# A helical minibinder against a Bacteroidota protein phosphatase

A phenylalanine presents its ring from one of the target's helices, with a lysine one turn away and a loop of mostly polar residues nearby. This site belongs to a protein phosphatase from Bacteroidota, of which the sequence shown may be a single domain, and the binder is a 94-residue miniprotein. All structures and effects on binding described here are inferred by computation, not observed in experiments.

Target sequence: MKTMVLPFPRSYWVIPGKLLAGHIPTGENMEASEKKIKNLIECGIRTFINLQGKDEVNFEGVPFLNYQAILKKFEKEYKIKLSFNRLSIPDFGITSTKNMKKILDTIDKSIGQGKPVYVHCWGGIGRTGTVVSCFLLRHGMANHDNVFKMIEYLRRSDPENHRLSPETPEQFEFVKNWKE

Starting binder sequence: SLAIAIEYLVLTYKGLLAFVDEKLKNGEPISEDEKEDLQFRFLMAMNFVKKKAGRDVSADELIEIARKALGVDPGNPAFQKLAPIVKEGVRKAQ

Here is the predicted structure of the unmutated complex.
């Protein structure tokens, strides 16, 4: 069975070479963050979808690094075009049907243009898992009876795979009720 | 619905058991932060079931529901280690 290369352990391919999901692609410092972003680009990623809020902070009230400057640096270095899209979902929460459709449409459009997508939130489990689950349902890659088993399988090499994805009861219920 | 909440509970507990099983296989202790995460996740599932059932439910009842649904033997080492941890979390939350 073929296995696609991962840019880092806290990531998983939803569609090999086309859609990757995971945690925020930054590290403890600028050098670590640049390495993670470089690894994503080397895996073929050209579109970044950040599900976090613009003013989102960690448990200590510290804002997350805005990695867009790193993207612009690598656009120049590799002579490529990268896309950044902030399509926020409240931490531990859900979004409207309309906003979820917009996120899925953005993913579909990017893939259709030959630009592989990285979709992430902070931990790559709750909000990311909600989006991935709805993506699987949209494309008939799973149904409401097996979608959580499918995402469990996709996350099989993630060190945090013991954490249920999507993470919260609200997110789980949103996926169970997802219809277009 | 209650059925959705029970599914959430069972899948949550499956993940918690897998985590503890991995720790036991590697001879590794469960840190205090890791215990708190196990407890938090169980409490989320418990509260979801309570809300959908419209009544109080005990931790013992939910643990048995999850164990039976997962086909886990009561003597399973990971189960024996996890159950007290999550019950302590429920006690602290009261």
């Amino acid at each position: 069975m073929k296995t696609m290369v991962l840019p880092f352990p806290r990531s998983y391919w939803v569609i090999p070479g086309k859609l990757l999901a995971g945690h925020i692609p930054t590290g403890e410092n600028m050098e670590a963050s640049e390495k993670k972003i470089k690894n994503l680009i080397e895996c073929g990623i050209r579109t970044f979808i950040n599900l976090q809020g613009k003013d989102e902070v960690n448990f200590e009230g510290v804002p997350f690094l805005n990695y867009q400057a790193i993207l612009k640096k690598f656009e120049k270095e590799y002579k490529i075009k990268l896309s950044f899209n902030r399509l926020s979902i409240p931490d531990f929460g859900i979004t409207s049907t309309k906003n979820m459709k917009k996120i899925l449409d953005t993913i579909d459009k990017s893939i259709g243009q030959g630009k592989p997508v990285y979709v992430h939130c902070w931990g790559g489990i709750g909000r990311t898992g909600t989006v991935v689950s709805c993506f699987l349902l949209r494309h008939g890659m799973a149904n409401h009876d097996n979608v959580f088993k499918m995402i469990e399988y996709l996350r099989r090499s993630d060190p945090e795979n013991h954490r249920l994805s999507p993470e919260t009861p609200e997110q789980f219920e949103f996926v169970k009720n997802w219809k277009e | 619905s209650l059925a959705i909440a029970i599914e959430y509970l069972v899948l949550t507990y499956k993940g918690l058991l897998a985590f503890v099983d991995e720790k036991l296989k590697n001879g590794e202790p469960i840190s205090e932060d890791e215990k708190e995460d196990l407890q938090f996740r169980f409490l989320m599932a418990m509260n979801f079931v309570k809300k959908k059932a419209g009544r109080d439910v005990s931790a013992d009842e939910l643990i048995e529901i999850a164990r039976k649904a997962l086909g886990v033997d009561p003597g399973n080492p990971a189960f024996q280690k996890l159950a007290p941890i999550v019950k302590e979390g429920v006690r602290k939350a009261q």

In the starting model, binder helix 1 runs across that phenylalanine, Phe172, and its neighbours Phe148 and Leu164. Helix 2 faces the target's Arg163, Glu167, Pro169 and Glu173. Each candidate carries one replacement and is compared with the parent, meaning the best design up to that point.

## Helix 1 opposite Phe172

The first candidate carries Tyr8Phe. In the parent, binder Tyr8 packs against the target's Leu164, Thr168, Pro169 and Phe172 and forms a hydrogen bond to the backbone of Glu167. The modelled interface deteriorates sharply. The binder adopts a different pose, with Phe8 against target Ile15, Pro16 and Met141. Since phenylalanine lacks only the hydroxyl of tyrosine, that group probably helps to fix the original pose through the backbone hydrogen bond.

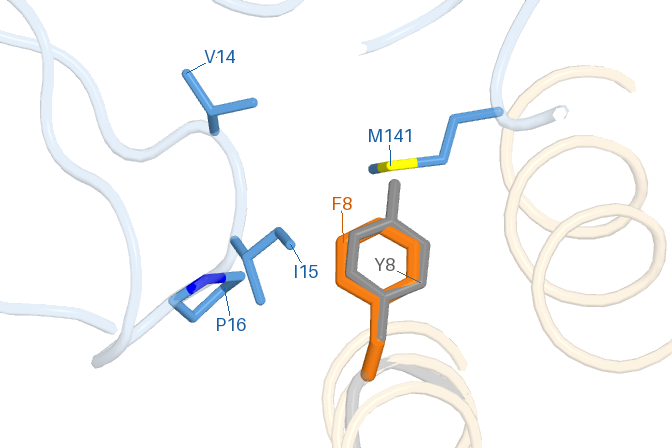
Tyr8Phe, with the old binder laid onto the new pose, showing the old side chain in gray, the new one in orange and target Val14, Ile15, Pro16 and Met141 in blue. Here and below, any dashes link polar atoms that lie close in one sampled model; the text counts only contacts that most of the models share.

Glu7Trp replaces a binder glutamate that lies against target Phe172 and forms a salt bridge with Lys176. The predicted effect is strongly negative. No reliable pose emerges, so the tryptophan cannot be assigned contacts. Losing the charge pair is a plausible cause, and the large indole may also be hard to accommodate.

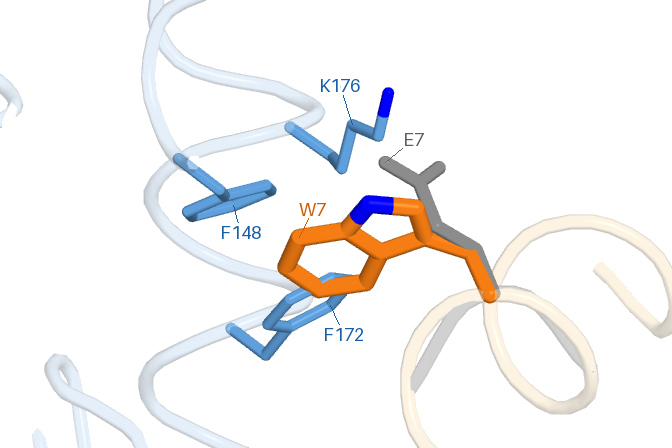
Glu7Trp, with the variant laid onto the earlier design's pose, beside target Phe148, Phe172 and Lys176.

Glu7Phe puts a smaller ring in place of the same glutamate, the partner of target Phe172 and Lys176. This candidate is far inferior by the score, and its placement on the target is again uncertain. Although aromatic rings often pack well together, neither ring tried here seems to make up for the carboxylate.

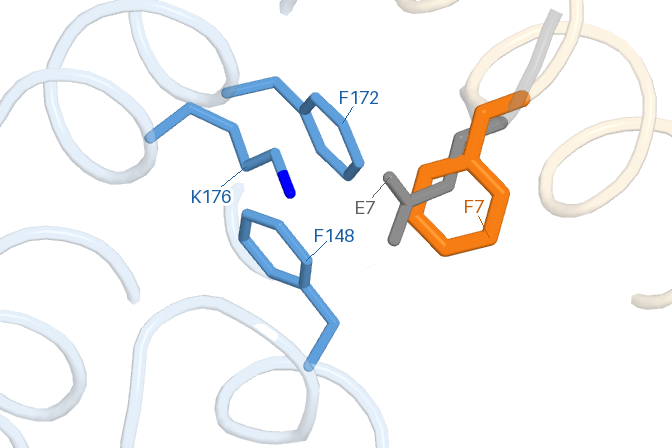
Glu7Phe with target Phe148, Phe172 and Lys176.

## Helix 1 near His162

Binder Leu16 only grazes the target's His162, and the next candidate carries Leu16Phe. The modelled interaction gets much weaker. Phe16 remains just as marginally in touch with His162, so the contacts do not explain the result. A rigid ring might disturb the binder's own packing, but this is conjecture.

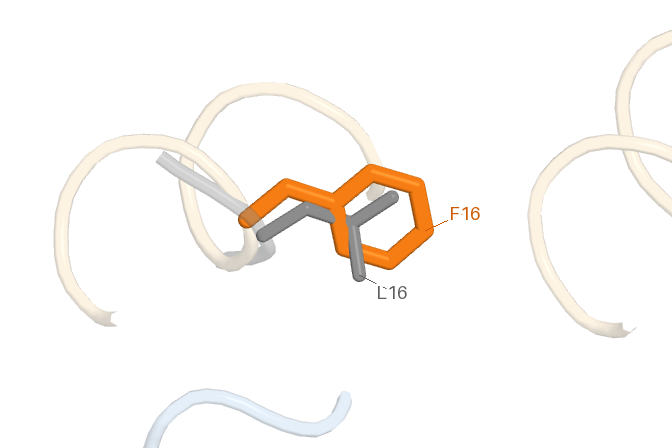
Leu16Phe, with no target residue near enough to be drawn.

Ala18Lys lengthens a binder side chain that makes no consistent contact with the target. The modelled interface improves greatly, and this candidate becomes the parent. Lys18 just reaches target Asn161. A long, flexible side chain ending in an amine may suit this polar loop, though so light a contact hardly accounts for the size of the gain.

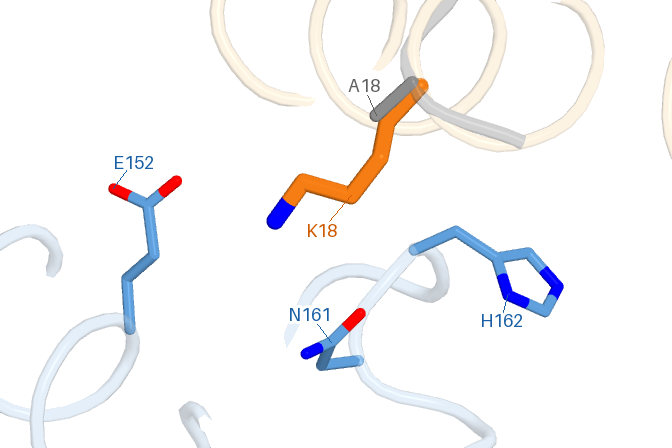
Ala18Lys with target Glu152, Asn161 and His162.

## Helix 2 and its polar partners

Lys52Glu reverses the charge of a binder residue that forms a salt bridge with target Glu173. The predicted effect is neutral, and the parent keeps its lysine. Glu52 now sits near a like charge on Glu173 with no evident penalty. The pair may be exposed enough for water to screen both attraction and repulsion.

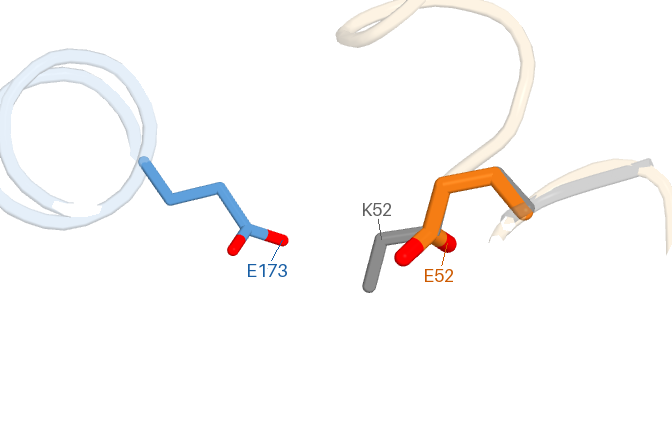
Lys52Glu with target Glu173.

The next replacement is Phe40Lys, at a binder position with no persistent target contact. The modelled interaction gets stronger, and Lys40 joins Lys18 in the parent. The new lysine has no stable partner on the target either, but its neighbours shift. Binder Asp37 regains the salt bridge with target Arg163 seen in the starting model. Binder Arg41 gives up its salt bridge with Glu167 and forms hydrogen bonds to His162, including its backbone. The benefit therefore appears indirect, perhaps arising from a better seating of helix 2 against the loop.

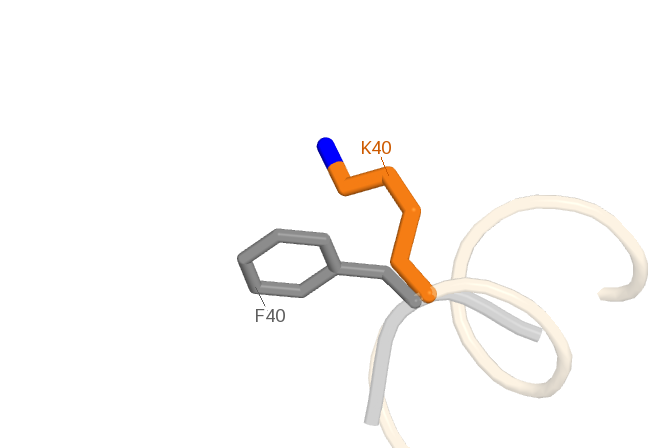
Phe40Lys, with no target residue near enough to be drawn.

## Helix 1 along the hydrophobic patch and its rim

Tyr8Pro removes the binder ring that contacts target Leu164, Thr168, Pro169 and Phe172, along with the hydrogen bond to the Glu167 backbone. By the score, the candidate is greatly inferior to the parent. The model cannot place it with confidence. Proline offers neither the reach nor the hydroxyl of tyrosine and, lacking a backbone amide hydrogen, may also distort helix 1.

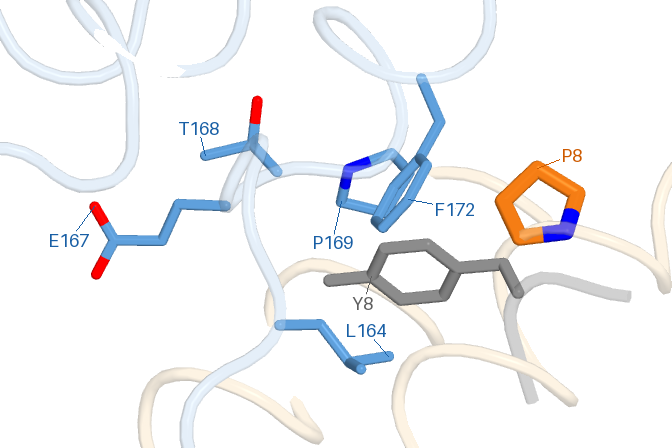
Tyr8Pro with target Leu164, Glu167, Thr168, Pro169 and Phe172.

Phe19Tyr adds a hydroxyl to the binder ring that rests on target His162. The modelled interface is essentially unchanged, and Phe19 stays. Tyr19 rests on the same histidine and gains no hydrogen bond, which suggests that the shared ring supplies the contact and the hydroxyl adds little.

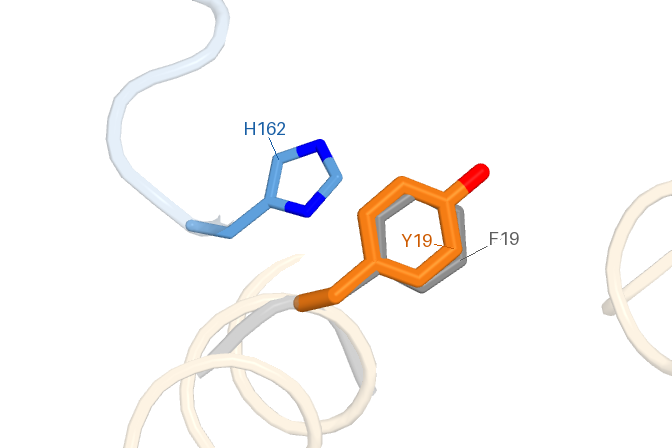
Phe19Tyr with target His162.

With Glu7Lys, a positive charge replaces the binder glutamate that touches target Phe172 and pairs with Lys176. The predicted effect is negative. Lys7 still lies on Phe172 and forms a hydrogen bond to the backbone of Asp145, but it puts a like charge beside Lys176. Elsewhere, binder Lys18 loses the hydrogen bond it makes to target Asn161 in the current parent. All three replacements of Glu7 give up the salt bridge, a likely common cause of their poorer results. Lysine may cost less than the rings because its flexible chain preserves the packing.

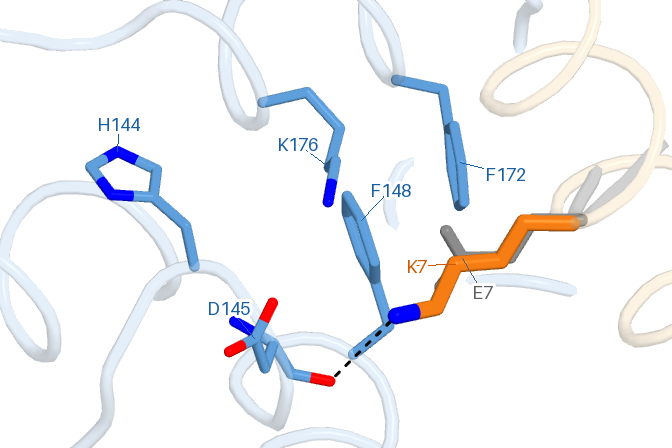
Glu7Lys with target His144, Asp145, Phe148, Phe172 and Lys176.

Leu16Met returns to the binder leucine at the fringe of target His162. The candidate is level with the parent by the score and is not carried forward. Met16 hardly reaches His162, while binder Met44 picks up a contact with target Thr168. Taken with the phenylalanine result, this suggests that position 16 accepts a flexible aliphatic chain more readily than a ring.

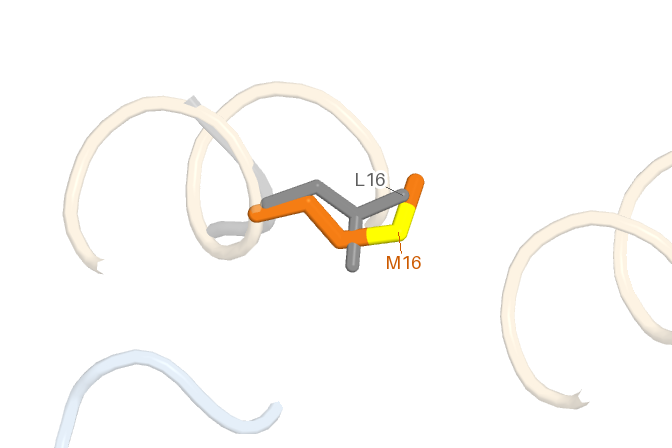
Leu16Met, with no target residue near enough to be drawn.

Binder Leu11 nestles among the target's Phe148, Leu164 and Phe172, and the next candidate carries Leu11Lys. The modelled interaction gets weaker. Lys11 touches the same three residues, as its methylene groups allow. The likely cost is a charged amine held in nonpolar surroundings, with no acidic partner to offset the loss of water.

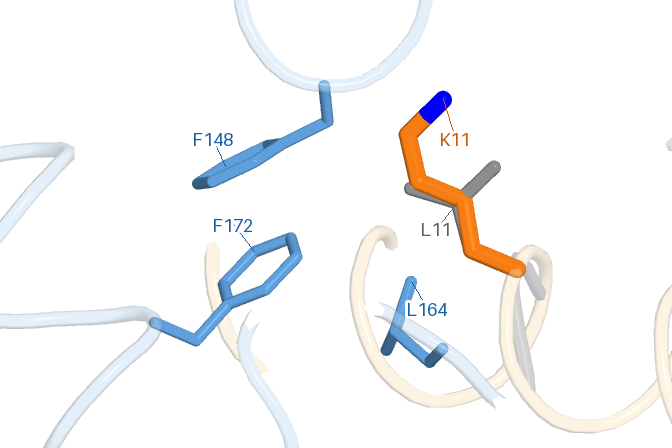
Leu11Lys with target Phe148, Leu164 and Phe172.

Ile4Ala shortens a binder side chain that lies against target Phe172 and Lys176. The predicted effect is negligible, and the parent retains Ile4. Ala4 keeps only a glancing contact with Phe172, and the hydrogen bond from binder Lys18 to target Asn161 disappears. Packing near this end of the helix seems to contribute little, and that hydrogen bond also appears dispensable.

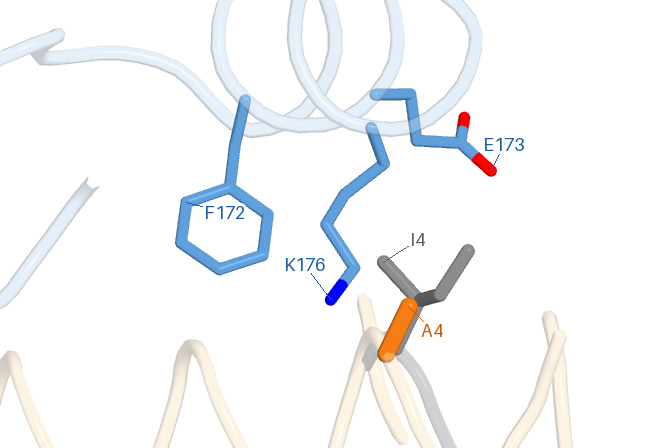
Ile4Ala with target Phe172, Glu173 and Lys176.

Tyr8Leu substitutes a branched aliphatic side chain for the binder tyrosine, which spans target Leu164, Thr168, Pro169 and Phe172 and bonds to the Glu167 backbone. The modelled interface deteriorates. Leu8 keeps the contacts with Leu164, Pro169 and Phe172 but loses Thr168 and the hydrogen bond. Every replacement at this position lacks the hydroxyl and fares worse, suggesting that hydrophobic packing alone is insufficient. The contacts do not show why leucine holds the site when phenylalanine does not.

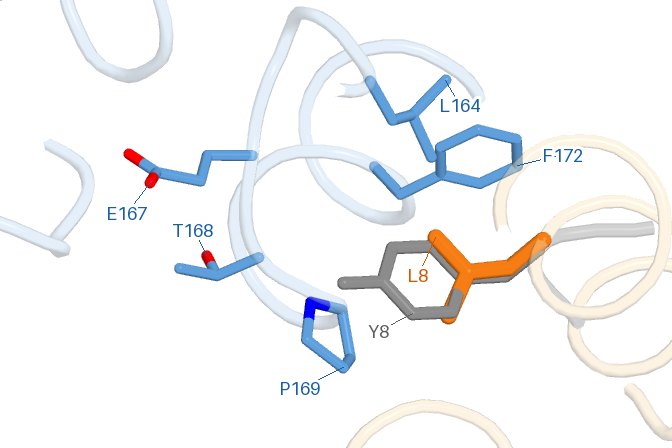
Tyr8Leu with target Leu164, Glu167, Thr168, Pro169 and Phe172.

## Helix 2 over Pro169

Phe48Ala removes a binder ring that covers target Pro169 and Glu173. The modelled interaction stays about as strong, and the parent is kept. Ala48 still touches Pro169 but no longer reaches Glu173. As with Lys52Glu, giving up a contact with Glu173 has little consequence, so this edge of the site probably matters less.

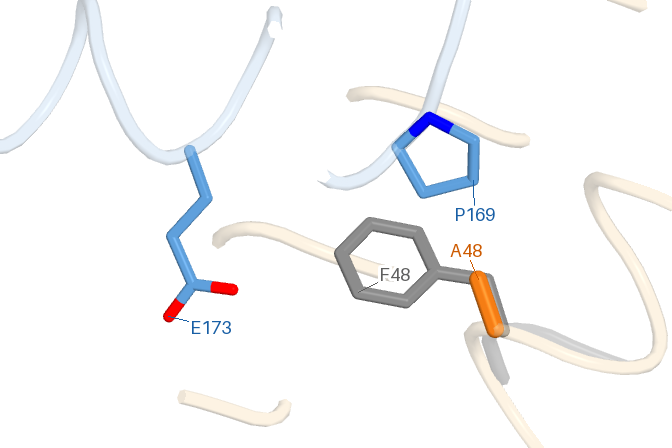
Phe48Ala with target Pro169 and Glu173.

## The resulting design

The best design carries Ala18Lys and Phe40Lys. It is far superior to the starting binder by the score, and its interface is predicted with confidence.

Final binder sequence: SLAIAIEYLVLTYKGLLKFVDEKLKNGEPISEDEKEDLQKRFLMAMNFVKKKAGRDVSADELIEIARKALGVDPGNPAFQKLAPIVKEGVRKAQ

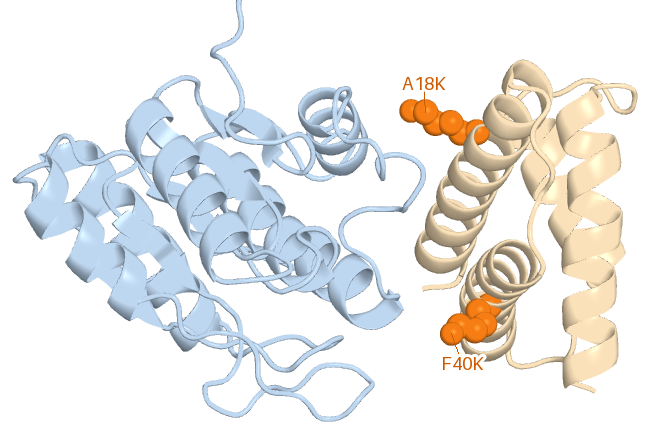
The whole final complex, with the target in pale blue, the binder in pale orange and the side chains that differ from the start as orange spheres.

## What the predictions favor at this site

The predicted interface rests mainly on binder positions 7, 8 and 11. Position 8 favors tyrosine, which combines packing on the target's Leu164, Thr168, Pro169 and Phe172 with a hydrogen bond to the Glu167 backbone. Position 7 favors glutamate opposite target Lys176, and position 11 a nonpolar side chain such as leucine against Phe148, Leu164 and Phe172.

Around this core, the predictions favor lysine at binder position 18, beside target Asn161 and His162, and at position 40, where it appears to act indirectly. Binder Lys14, Asp37 and Arg41 make polar contacts with target Glu152, Arg163 and His162, respectively, but their importance is untested. Positions 4, 19, 48 and 52 each tolerate the one replacement tried, and position 16 accepts methionine as well as leucine.

The predictions disfavor phenylalanine, leucine or proline at position 8, an aromatic ring or a positive charge at position 7, lysine in the hydrophobic patch at position 11, and phenylalanine at position 16.